Nanobody variants against the toxin RelE

The target is the addiction module toxin RelE from Alphaproteobacteria: MQTVIETAHFLRRADASGMTEADRAALVTMIARHPDAGDVIAGTGGVRKVRFGAEGRGKSGSHRVITFFTGPDLPVFLITIYSKGEKANLSKAERNDLAKLTKILVETYRAKVRPLRAVE

The starting binder is a nanobody: EVQLLESGGGLVQPGGSLRLSCAASGFDSILYGISWVRQAPGKGPEWVSGIDMFFSDIYYADSVKGRFTISRDNSKNTLYLQMNSLRAEDTAVYYCARTHLGSSSLGFDYRGQGTLVTVSS

This is the structural model for those sequences.
């Protein structure tokens, strides 16, 4: 299983969207087991969009989770979440911002050498 | 050389308005959420409002919704808090504080020195 980091932005968005603790635990478990799940978003430096049903509804689920996975040496990051009805696609500006964020996440975590949390 | 420099505090009567500024320098703001946090004398800190610079999401505490408005000027790397319909319970030192978006914590890794707001007759 891969280490998963729920970023501060993801936590704030998940709380605002009404995700329960059980919903977040199920999402984390799924991503930890399948860190390369979802489709890569072009122009983001390797960010993926994962469909998630908060009620356990599979790929036709109500939410889209934005993840970042570079390989087994770094954690998988949960970057943000949004509902299907809230946003159809990320804008070009949002994709460019993701590319900046992902580059800095890699630099920050490789430089620190101390992973903060592991999630089962 | 991270700096968050608050300004705009002062004495104002109930029902009045005040605009606070938070000048940010020394870091790439896209990595952070920036919040206004206040601390009244003898009380713990209370989160007031925030913006996650990534995606520009804006949040307010229930106690200030409809009265306070957060905004930013990216060209000046400055965050504003417009405070309207001020009440005595809004009296506090107001800080701007940042949260690293790559962290697994909603906590703050840097806070400015604060600006005092006093709402009194």
């Amino acid at each position: 299983m891969q280490t998963v980091i729920e970023t501060a932005h993801f936590l704030r968005r998940a709380d605002a969207s009404g995700m329960t603790e059980a919903d977040r635990a199920a999402l984390v478990t799924m991503i930890a087991r399948h860190p390369d799940a979802g489709d890569v978003i072009a122009g983001t430096g390797g960010v993926r969009k994962v469909r998630f049903g908060a009620e356990g509804r599979g790929k036709s689920g109500s939410h889209r989770v934005i993840t970042f996975f570079t390989g087994p040496d770094l954690p998988v990051f949960l970057i943000t979440i949004y509902s299907k009805g809230e946003k159809a696609n990320l804008s070009k500006a949002e994709r460019n911002d993701l590319a900046k964020l992902t580059k800095i996440l890699v630099e920050t975590y490789r430089a620190k050498v101390r992973p903060l949390r592991a999630v089962e | 050389e991270v700096q968050l420099l608050e300004s705009g505090g002062g004495l104002v009567q109930p029902g009045g308005s005040l605009r606070l500024s938070c000048a940010a320098s020394g870091f790439d703001s896209i990595l952070y959420g920036i919040s206004w946090v206040r601390q009244a004398p003898g009380k713990g800190p209370e989160w007031v409002s925030g913006i996650d610079m990534f995606f520009s999401d804006i949040y307010y505490a229930d106690s200030v919704k409809g009265r306070f408005t957060i905004s930013r000027d990216n060209s000046k790397n400055t965050l504003y808090l417009q405070m309207n319909s001020l009440r005595a319970e809004d009296t506090a030192v107001y800080y701007c504080a940042r949260t690293h978006l790559g962290s697994s914590s909603l906590g703050f890794d840097y806070r400015g020195q604060g600006t005092l707001v006093t709402v009194s007759s």

The site spans two helical stretches of the target, one carrying A8, H9, R12 and R13, the other running from E94 to Y109, along with nearby strands and loops. Numbering is sequential along each chain, with no antibody scheme. All structures and binding effects here are computed, and none has been tested experimentally.

1. What do G33A and L101Q do to the starting binder? G33 in CDR1 has no steady contact, and L101 in CDR3 rests against target H9. The variant comes out ahead in the prediction and becomes the running best. A33 grazes target R12, while Q101 hydrogen-bonds to the backbone of target A8 and H9. The pose shifts, adding bonds from binder F55 to target D97 and binder S104 to target E6. These bonds may help, though neither replacement is tested alone.

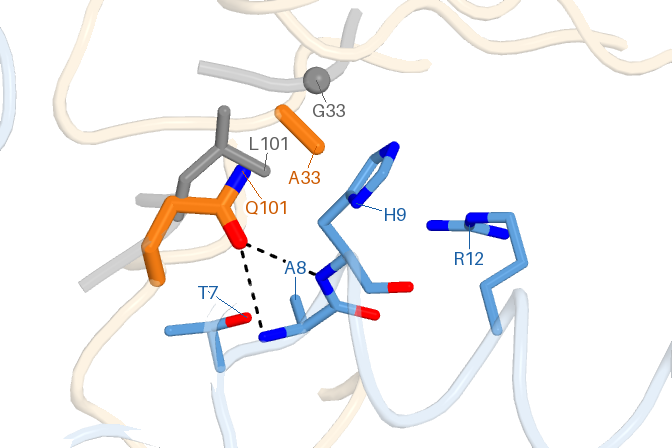
L101Q and G33A near target T7, A8, H9 and R12, with old side chains gray, new ones orange and target residues blue. Throughout, dashed lines are the polar contacts of just the one model drawn; the discussion ignores those that don't recur across predictions.

2. How do I30Y, F55A and Q101T fare? Binder I30 touches target D97, K100 and L101, F55 in CDR2 lies among target T80, L90, E94, D97 and L98, and Q101 bonds to the target backbone. Computed binding goes down sharply, and no reliable pose emerges. Losing the well-surrounded F55 ring is one plausible cause.

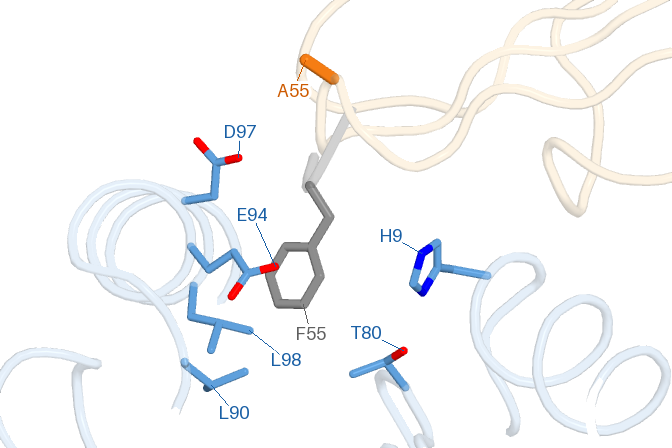
F55A laid onto the earlier pose, near target T80, L90, E94 and L98.

3. What follows from D52E, H100D and Q101L? Binder D52 contacts target H9, H100 brushes target A8, and Q101 bonds to the backbone of both. This variant is predicted to bind better, and all three replacements carry forward. E52 hydrogen-bonds to target H9. L101 keeps the backbone bond to target A8, which evidently needs no glutamine, and binder S103 adds another. The credit cannot be divided.

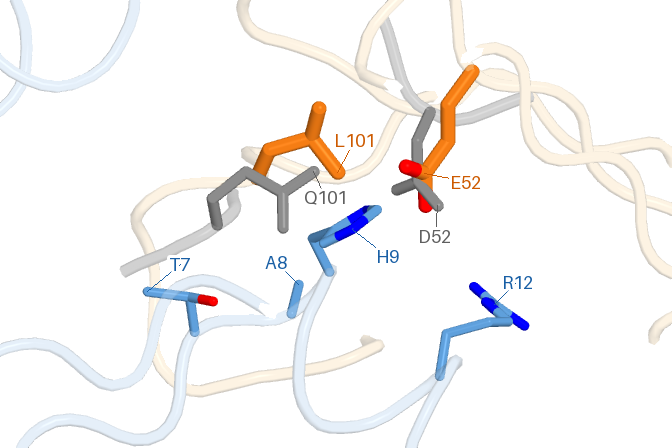
Q101L and D52E beside target T7, A8, H9 and R12.

4. What about S35D, E52N and Y59F? Binder S35 skims target R12, E52 bonds to target H9, and Y59 leans on target R12 and A16. The variant falls far behind in the prediction. Target R12 gains a salt bridge from D35 and a hydrogen bond from N52, but F59 only grazes target A16, and binder F55 loses target H9 and D97. The lost contacts apparently outweigh the new ones.

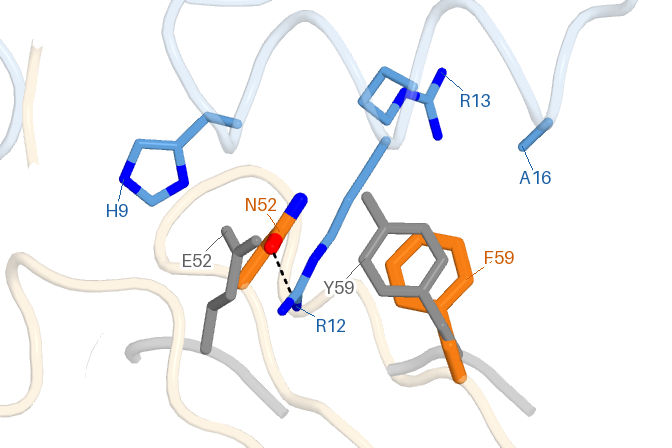
E52N and Y59F with target H9, R12, R13 and A16.

5. What does F54A do alone? This CDR2 ring sits against target H9, I79, D97, L98 and L101. Computed binding drops steeply, and the binder cannot be placed with confidence. Alanine is probably too small to cover this partly hydrophobic patch.

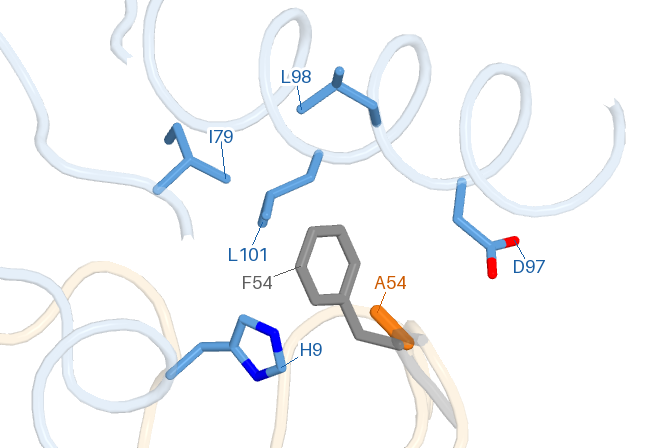
F54A among target H9, I79, D97, L98 and L101.

6. How does the binder respond to F55S and S103M? F55 contacts target H9, T80, L90, E94, D97 and L98, while S103 pairs its backbone with target A8. It is predicted to bind far worse, with an uncertain pose. A small polar serine is likely a poor substitute for the ring, though methionine may also contribute.

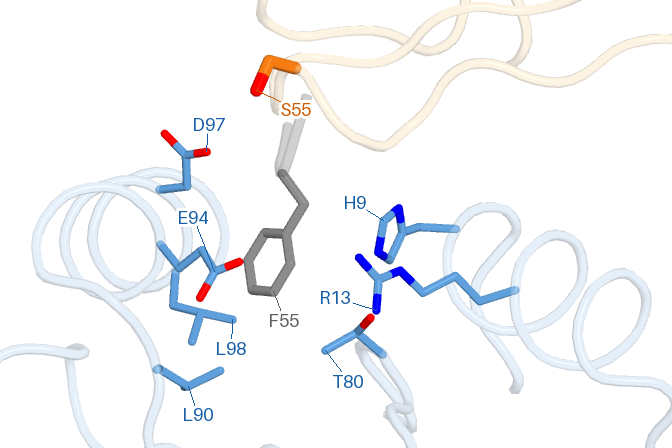
F55S laid onto the earlier pose, near target H9, T80, L90 and L98.

7. Where do Y59T and L106Q lead? Binder Y59 touches target R12 and A16, and L106 in CDR3 touches target A8, L11 and R12. The prediction puts this variant far behind and settles on no dependable pose. Both replacements plausibly remove nonpolar cover from the same helix.

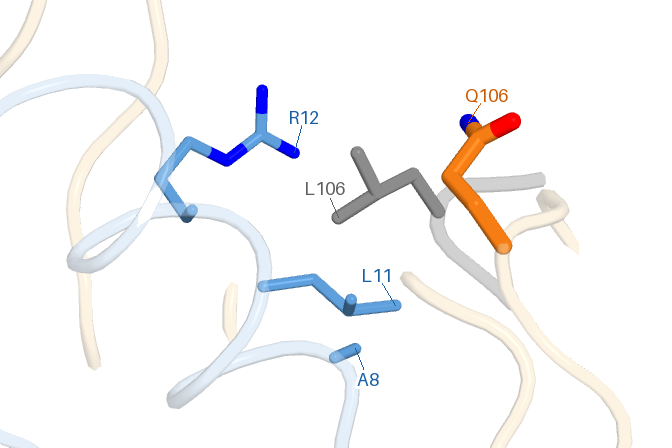
L106Q laid onto the earlier pose, beside target A8, L11 and R12.

8. What happens with S104G? This CDR3 serine only brushes target I5, E6 and L11. Computed binding goes down a long way. Glycine still skims target E6 and L11, so the contacts do not explain the size of the loss. A floppier loop is one possibility.

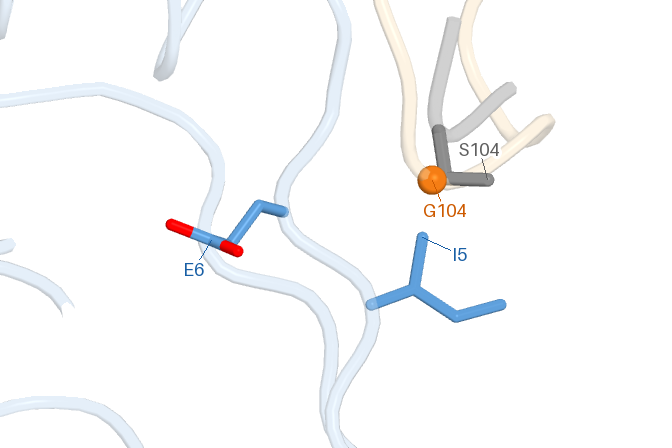
S104G next to target I5 and E6.

9. What comes of F54L, Y59R and L106V? Binder F54 covers the patch around target I79 and L98, while Y59 and L106 both touch target R12. The variant is predicted to bind much worse. L54 retains only target D97 and L101, R59 brings positive charge close to target R12, and V106 has no steady contact. Reduced packing and repulsion may both matter.

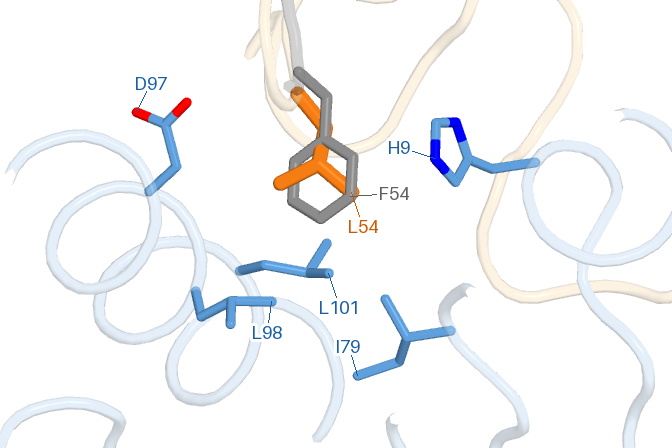
F54L with target H9, I79, D97, L98 and L101.

10. How do F55G, G102L and S104A compare with the running best? Binder F55 lies against target L90 and its surroundings, G102 grazes target T7, L105 and Y109, and S104 skims target I5, E6 and L11. They come out far behind in the prediction. L102 gains packing against target F77 and L105, but G55 and A104 hold no steady contact, and binder F54 loses target I79 and L101. The added leucine seemingly cannot offset a loosened CDR2.

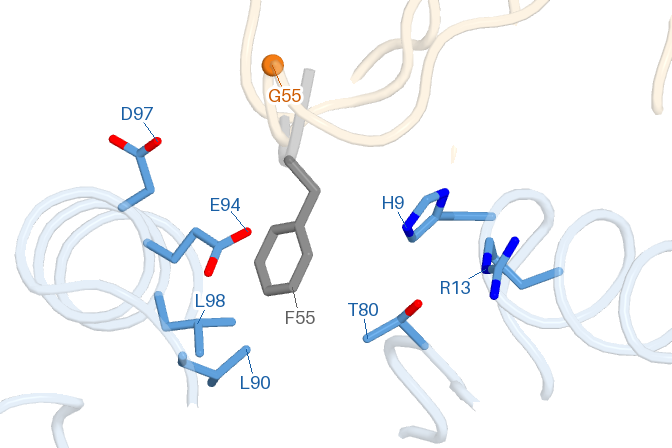
F55G near target H9, T80, L90, E94 and L98.

11. What is the effect of L31H and T99L? Binder L31 in CDR1 rests on target I104, and T99 lightly touches target A8 and R12. Computed binding falls heavily, leaving the pose unresolved. Histidine may suit the hydrophobic partner poorly, or leucine may crowd the base of CDR3.

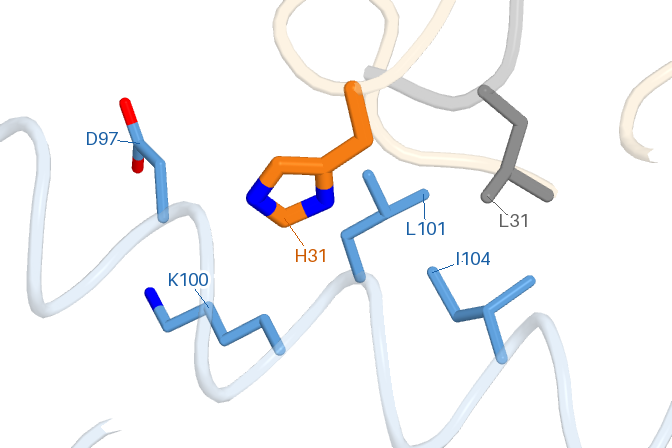
L31H beside target D97, K100, L101 and I104.

12. What does D100H do by itself? Binder D100 just reaches target A8. Computed binding goes up, making this the running best. H100 brushes target A8 and I104, and binder I30 gains contact with target K100. A mostly neutral ring may suit these nonpolar neighbors better than a carboxylate, suggesting that variant 3 advanced despite H100D.

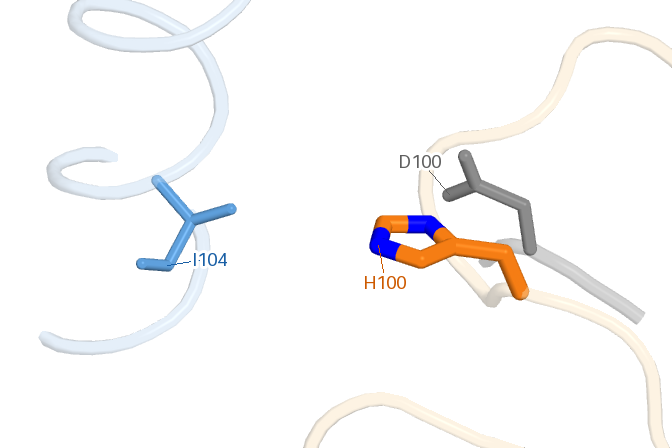
D100H near target I104.

13. What about L31F, H100W and S104I? Binder L31 contacts target I104, H100 grazes target A8 and I104, and S104 skims target I5, E6 and L11. This variant is predicted to bind far worse and has no trustworthy pose. All three side chains grow, so crowding is a reasonable guess.

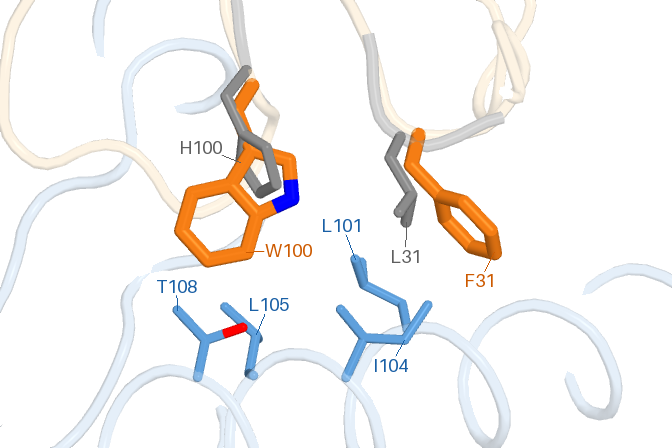
L31F and H100W with target L101, I104, L105 and T108.

14. How do F54N and L101H turn out? Binder F54 covers the patch around target I79 and L98, and binder L101 touches target H9 and bonds to the backbone of target A8 and H9. The pair lands far behind in the prediction, without a clear placement. Swapping hydrophobic side chains for polar ones probably costs packing, in line with the other F54 replacements.

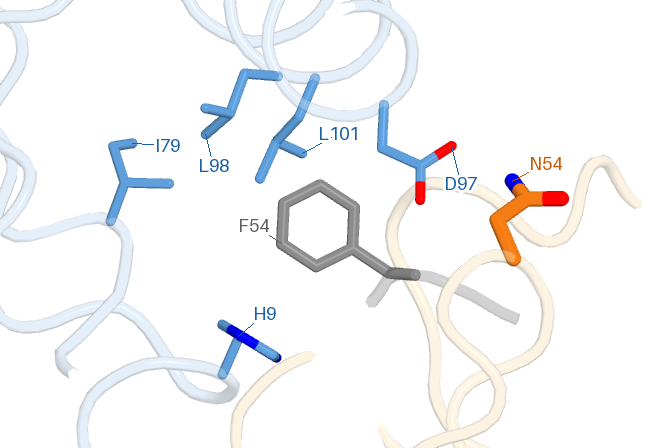
F54N laid onto the earlier pose, among target H9, I79, D97, L98 and L101.

15. What does L106G change? The binder's leucine lies against target A8, L11 and R12. Computed binding goes down greatly, and the pose becomes unreliable. The leucine likely covers this helix face and steadies CDR3, which glycine cannot do.

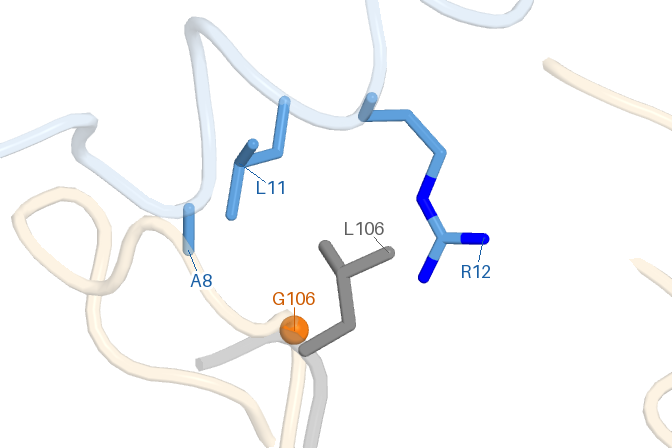
L106G laid onto the earlier pose, near target A8, L11 and R12.

16. What results from E52D, T99E and G107A? Binder E52 hydrogen-bonds to target H9, T99 grazes target A8, and G107 has no steady contact. The variant comes out ahead in the prediction and is kept. D52 retains the bond to target H9, both D52 and E99 form salt bridges with target R12, and A107 stays out of contact. The pose shifts: binder L31 leaves target I104 for D97, and binder D28 pairs with target K100 while nearing the like charge of target D97. Charge pairing at R12 may explain the gain, but no replacement is isolated.

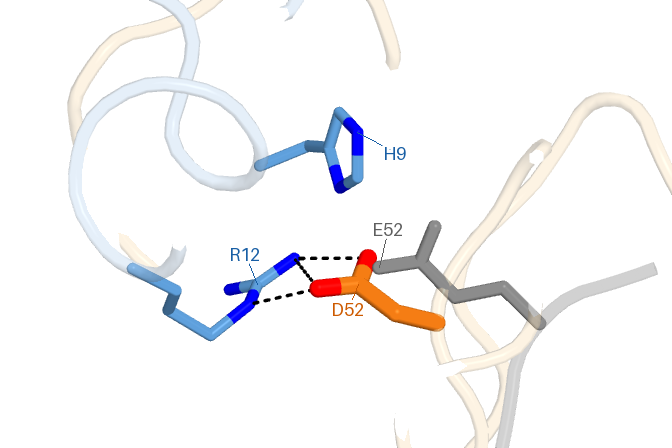
E52D beside target H9 and R12.

Variant 16 is the overall best, predicted to bind far better than the start, from which it differs by G33A, T99E and G107A: EVQLLESGGGLVQPGGSLRLSCAASGFDSILYAISWVRQAPGKGPEWVSGIDMFFSDIYYADSVKGRFTISRDNSKNTLYLQMNSLRAEDTAVYYCAREHLGSSSLAFDYRGQGTLVTVSS

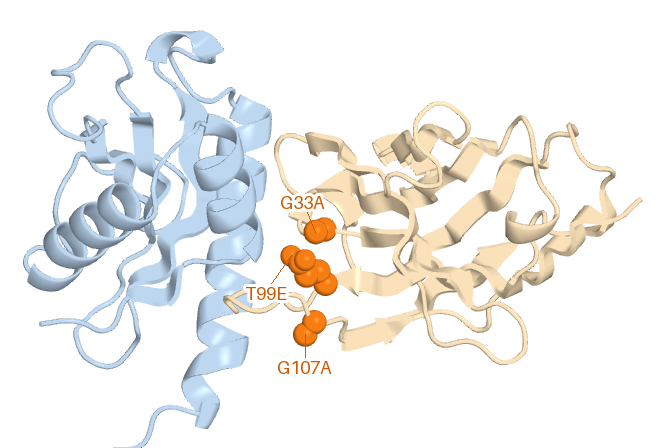
The final complex, with the target pale blue, the binder pale orange and side chains that differ from the start as orange spheres.

The predictions favor aromatic rings at binder positions 54 and 55. In the final pose, F54 meets target T80, E94, D97 and L98, and F55 meets target R13, T80, Y82 and K87. They also favor acidic side chains facing the target's arginines, with binder D52 and E99 at R12 and binder D57 at R13, alongside the ring of binder Y59. In CDR3, single replacements support H100, S104 and L106, while binder G102, S103 and S104 hydrogen-bond to target Y109, A8 and E6, respectively. Binder L101 supplies hydrophobic contact with target L101, I104 and L105.

The predictions disfavor shrinking F54 or placing glycine at binder 104 or 106. On the weaker evidence of combined replacements, they also argue against shrinking F55, putting positive charge beside target R12, enlarging binder 31, 100 and 104 together, and gaining a salt bridge at the expense of aromatic packing.